Scientist: The starting design is a nanobody against the double-stranded RNA-binding domain of Rhodobacter capsulatus ribonuclease 3.

Target: DPKTALQEWAQARGLPPPRYETLGRDGPDHAPQFRIAVVLASGETEEAQAGSKRNAEQAAAKALLERLER

Nanobody: QVQLQESGGGLVQPGGSLRLSCIASGRIDDNYLVGWFRQVPGKERTFVSGIFWDDDETYYVNSVKGRFTISRDRAKNTVYLQMNSLKPEDTAVYYCAALDKRSLKRYWGQGTQVTVSS

How does it sit?

Colleague: The structures and binding effects here all come from computation, not measurement. Numbering is sequential, not by an antibody scheme. The binder's CDR2 surrounds target Arg19 with Asp54, Asp55, Glu57 and Phe52. Binder Leu33, Phe47, Phe52 and Tyr59 gather around target Ala41, while CDR3 lies across the target's strands.

Scientist: Take F52Y+D54H+R106N. Phe52 rests on target Arg19 and Ala41, Asp54 pairs with Arg19, and Arg106 hydrogen-bonds to the target's Gly43 backbone. Is this mutant stronger or weaker than the start?

Colleague: Weaker, by prediction, with no reliable pose. Losing a salt bridge and a hydrogen bond could explain it, but no single mutation can be blamed.

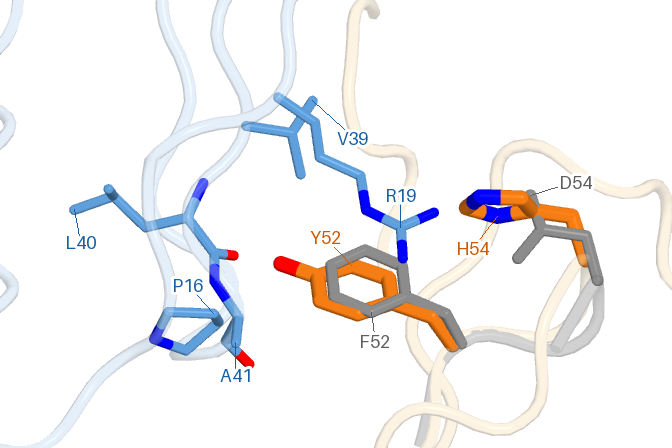
F52Y and D54H overlaid on the earlier pose near target Arg19 and Ala41, with old side chains gray, new ones orange and target residues blue. Throughout, dashed lines are the polar contacts of just the one model drawn; the description keeps to bonds found in a majority of the models.

Scientist: I wonder whether D55G+Y59M+L99N weakens binding. Asp55 pairs with target Arg19, Tyr59 lies against Pro16 and Ala41, and CDR3's Leu99 grazes Val39, Gly43 and Thr45.

Colleague: Yes, it is predicted to be weaker, and its placement is uncertain. It gives up an acid, a ring and a nonpolar side chain together, so the cause is unresolved.

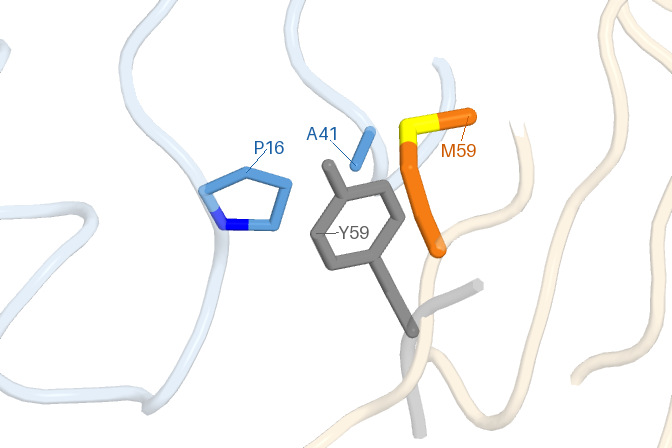
Y59M beside target Pro16 and Ala41.

Scientist: Would F52S alone, replacing the ring against target Arg19 and Ala41, change binding?

Colleague: Yes, the mutant is expected to bind more weakly, with no dependable pose. Serine is probably too small to cover that surface.

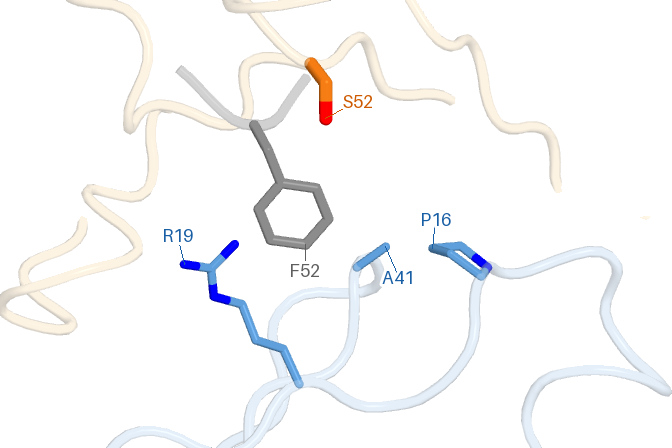
F52S with target Pro16, Arg19 and Ala41.

Scientist: Leu99 only brushes the target around Val39. Would you expect L99P to destabilise the complex?

Colleague: Yes, the modelled complex is less stable and poorly defined. Such light contacts hardly explain that; proline may distort the base of CDR3.

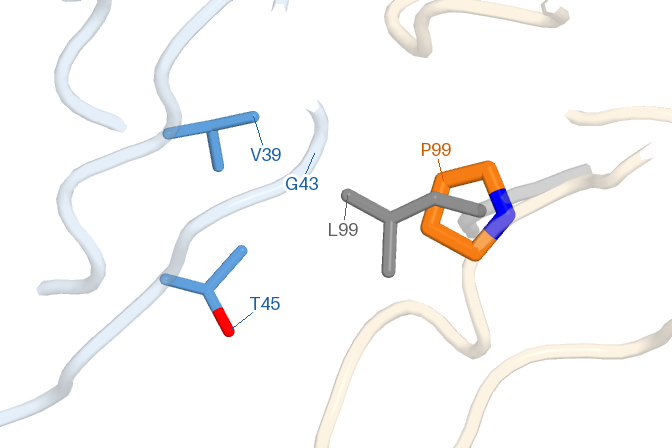
L99P overlaid on the earlier pose near target Val39, Gly43 and Thr45.

Scientist: Arg106 reaches the backbone of target Gly43. Is binding better after R106A, or not?

Colleague: It's predicted to be worse, without a trustworthy pose. Alanine's side chain cannot donate a hydrogen bond, which suggests that link helps anchor CDR3.

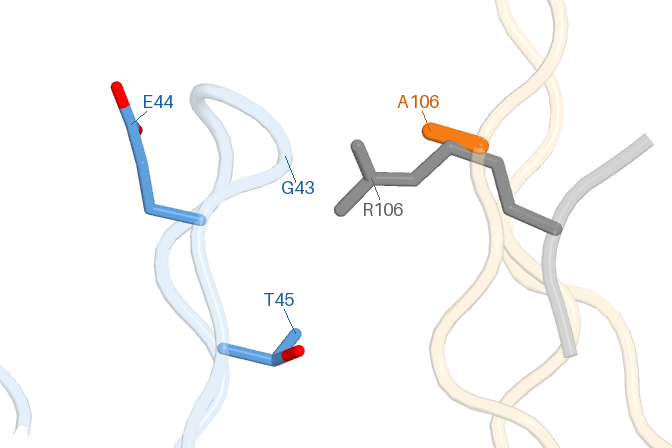
R106A near target Gly43, Glu44 and Thr45.

Scientist: Now D55T+L99F+K101R. Besides Asp55's salt bridge and Leu99's light touch, this alters Lys101, which contacts target Val39 and pairs with Glu21, close to the positive Arg19. Stronger or weaker?

Colleague: Weaker in the prediction, and no clear pose emerges. Arginine keeps a positive charge near Arg19 and phenylalanine adds bulk, but their effects can't be separated.

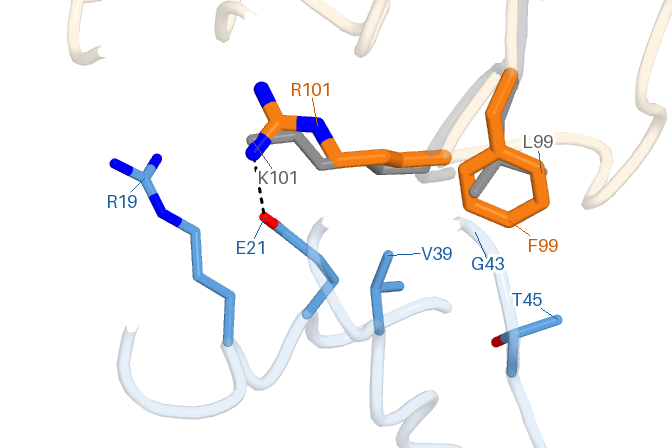
K101R and L99F among target Arg19, Glu21, Val39, Gly43 and Thr45.

Scientist: Does Y59N+K101M+R102K make a weaker binder? Tyr59 covers target Pro16 and Ala41, Lys101 sits between Glu21 and Arg19, and Arg102 skims Leu23.

Colleague: Not weaker; it is predicted to be far stronger, and becomes the current lead. Asn59 keeps both contacts, Met101 lies on Val39, and Lys102 takes over the Glu21 salt bridge. Binder Glu57 also gains contact with Pro16. Plausibly this relieves repulsion from Arg19 while still satisfying Glu21, though the three mutations share the credit.

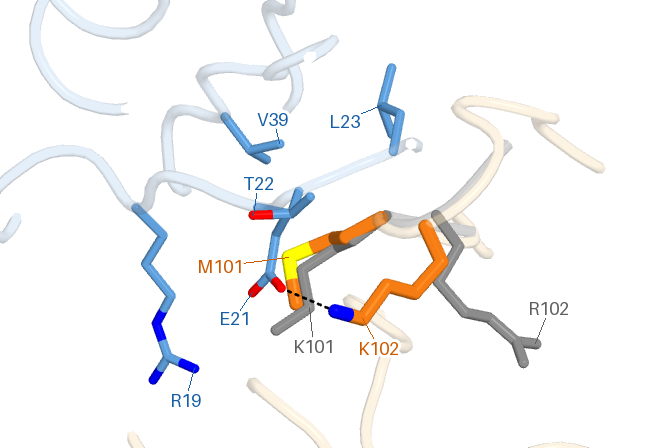
K101M and R102K with target Arg19, Glu21, Leu23 and Val39.

Scientist: CDR1's Leu33 rests on target Ala41. Would L33F bind any differently from the current lead?

Colleague: Yes, far more weakly by prediction, with no credible pose. The space beside Ala41 is probably too tight for a ring.

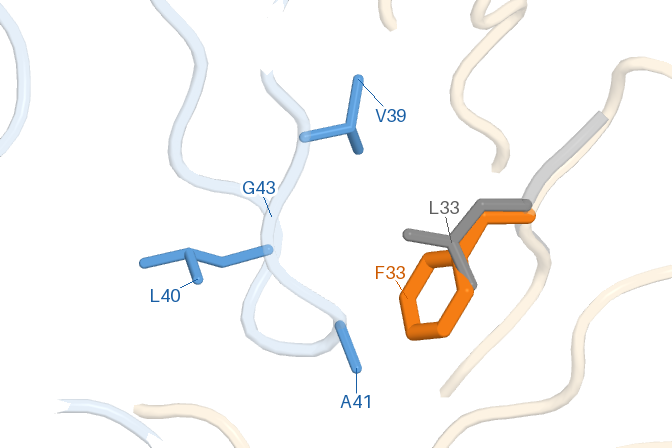
L33F beside target Val39, Leu40, Ala41 and Gly43.

Scientist: Would D55T+E57F+L104I destabilise the complex? Both acids pair with target Arg19, Glu57 also touches Pro16, and Leu104 lies on Ala37 and Thr45.

Colleague: Yes, the computed complex is much less stable, and its geometry is uncertain. Removing two of Arg19's three acidic partners may be responsible, as may isoleucine's different branching.

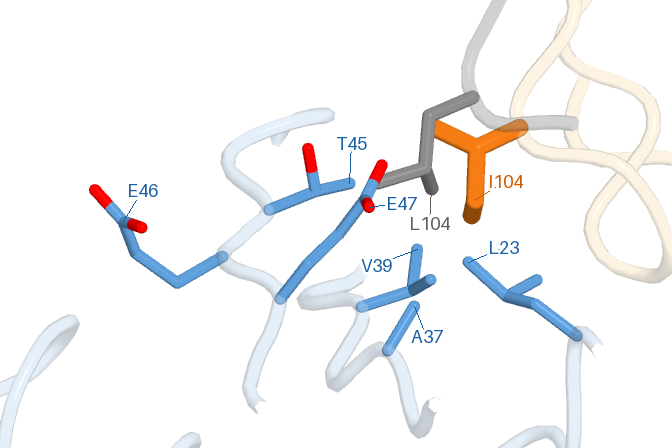
L104I near target Ala37, Val39, Thr45 and Glu47.

Scientist: F52S+K102V+L104T replaces the ring on target Arg19 and Ala41, the lysine paired with Glu21, and the leucine on Ala37 and Thr45. Is binding better?

Colleague: No, it's predicted to be much worse, with no settled pose. F52S was already unfavourable alone, and the others probably sacrifice a salt bridge and some nonpolar contact.

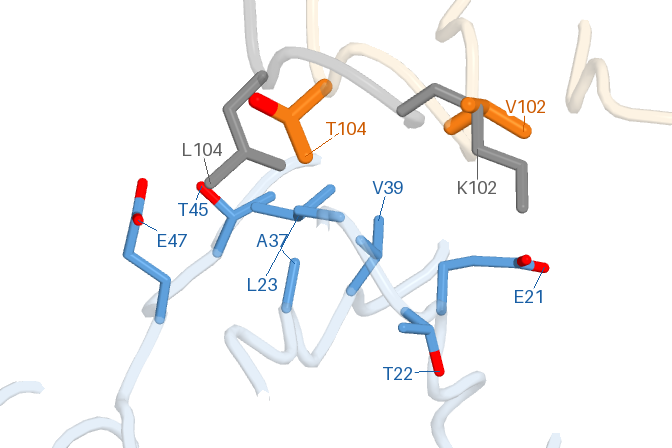
L104T and K102V with target Glu21, Leu23, Ala37 and Thr45.

Scientist: Consider F52N+N59D+L99I. Phe52 meets target Arg19 and Ala41, Asn59 meets Pro16 and Ala41, and Leu99 is at the fringe. Stronger or weaker than the current lead?

Colleague: Far weaker, as modelled, and the binder sits differently. Asn52 has no persistent contact, Asp59 moves to target Pro17, and Ile99 grazes Pro16 and Ala41. That fits a need for a ring at 52, without isolating it.

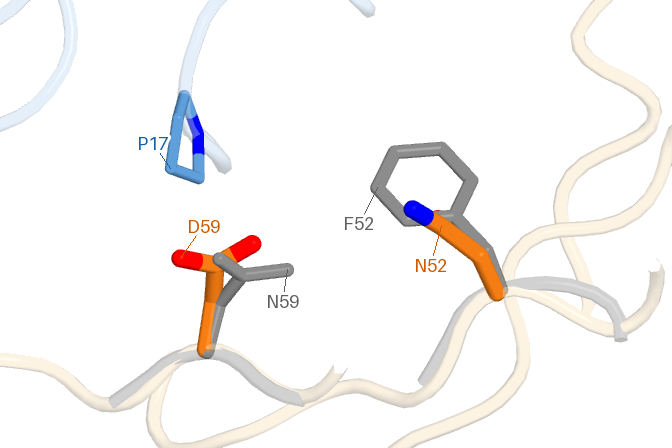
N59D and F52N with target Pro17, the earlier binder overlaid on the mutant's pose.

Scientist: CDR2's Gly50 makes no lasting contact with the target. Might G50S weaken binding?

Colleague: It's predicted to be far stronger, in fact, and is now the current lead. Ser50 hydrogen-bonds to the backbone of target Ala41, and framework Lys65 gains a bond to the backbone of target Gly14. The small hydroxyl seems to fill a gap and steady the binder.

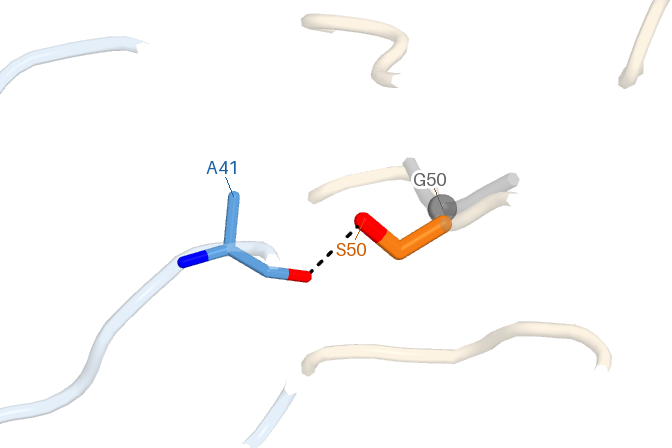
G50S beside target Ala41.

Scientist: Would D55T alone, changing one acid paired with target Arg19, make any difference?

Colleague: Essentially none to predicted binding, so the current lead stays. Thr55 hydrogen-bonds to Arg19 and Met101 now touches it, while Glu57's salt bridge and Lys65's bond disappear. Those changes may offset each other; a charge at 55 appears dispensable here.

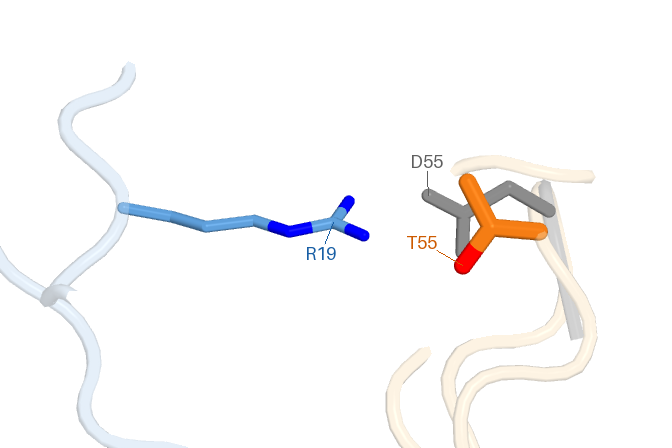
D55T beside target Arg19.

Scientist: Would F52W+N59A+M101S destabilise the complex? Phe52 contacts target Arg19 and Ala41, Asn59 contacts Pro16 and Ala41, and Met101 contacts Val39.

Colleague: No, the complex is predicted to be more stable, making this the current lead. Trp52 spans Arg19 and Val39, Ala59 keeps Pro16, and Ser101 hydrogen-bonds to Glu21. Perhaps the larger ring takes over Val39 while serine satisfies Glu21 without repelling Arg19, but none is tested alone.

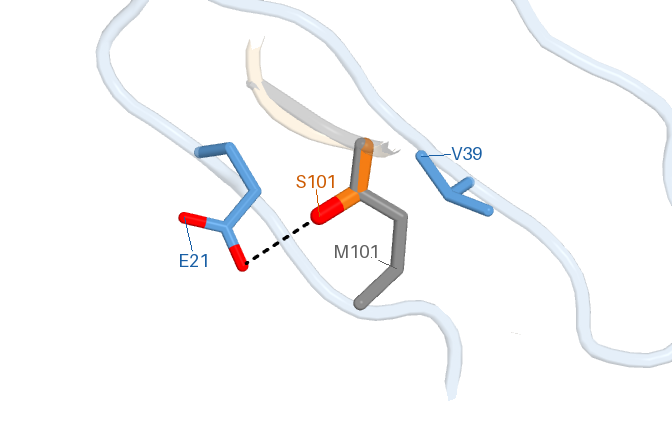
M101S with target Glu21 and Val39.

Scientist: Leu33 sits on target Ala41, Glu57 touches Pro16 and pairs with Arg19, and Ser101 bonds to Glu21. Is binding better after L33I+E57D+S101N?

Colleague: No, far worse by prediction. Ile33 still touches Ala41, but Asp57 keeps only Pro16, and Asn101 lies against Glu21 and Val39 without the hydrogen bond. The two lost polar links may contribute, although Glu57's bridge also vanished with D55T at no net cost.

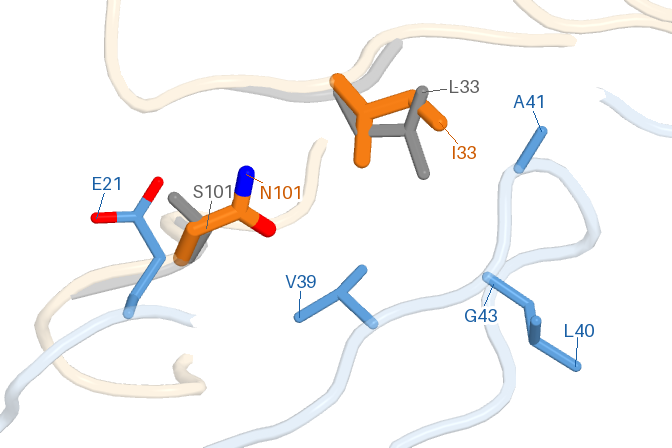
S101N and L33I with target Glu21, Val39 and Ala41.

Scientist: And E57Y+S101K+K102F? Glu57 meets target Pro16 and Arg19, Ser101 bonds to Glu21, and Lys102 now only skims Glu21 and Leu23. Stronger or weaker?

Colleague: Weaker, the prediction says. Tyr57 keeps Pro16 but loses the salt bridge, Phe102 rests on Glu21 and Leu23, and Lys101 pairs with Glu21 while again approaching Arg19. A poorer charge balance around Arg19 probably outweighs the added contacts.

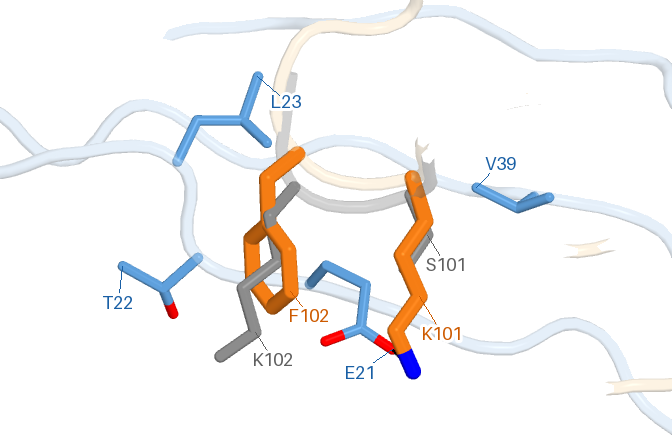
S101K and K102F with target Glu21, Leu23 and Val39.

Scientist: Which design comes out best overall?

Colleague: The one carrying G50S+F52W+Y59A+K101S+R102K relative to the start. It is predicted to bind far more strongly, with a confidently modelled interface.

Final sequence: QVQLQESGGGLVQPGGSLRLSCIASGRIDDNYLVGWFRQVPGKERTFVSSIWWDDDETAYVNSVKGRFTISRDRAKNTVYLQMNSLKPEDTAVYYCAALDSKSLKRYWGQGTQVTVSS

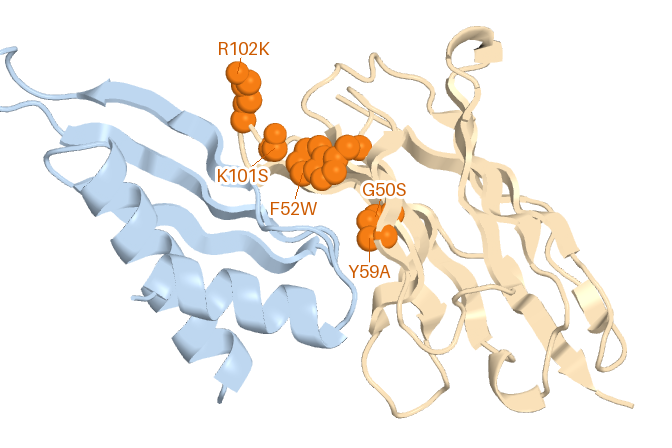
The whole final complex, with the target pale blue, the binder pale orange and side chains that differ from the start as orange spheres.

Scientist: So what does this target want from a binder?

Colleague: The predictions favor an aromatic ring at binder position 52 against target Arg19, ringed by acids at 54, 55 and 57, though threonine can serve at 55. Target Glu21 suits a partner that keeps positive charge away from Arg19, such as Ser101. Around target Ala41, they favor Leu33, Phe47 and a small hydrogen-bonding Ser50, while alanine suffices at 59. Leu104 covers target Ala37, Thr45 and Glu47, Arg106 bonds to Gly43 and Thr45, and Lys65 reaches Gly14.

They disfavor a ring at 33, a small polar residue at 52, proline at 99 and alanine at 106. Stripping several acids from around Arg19 or placing a positive charge at 101 also looks unfavourable, though that evidence comes only from combined mutations.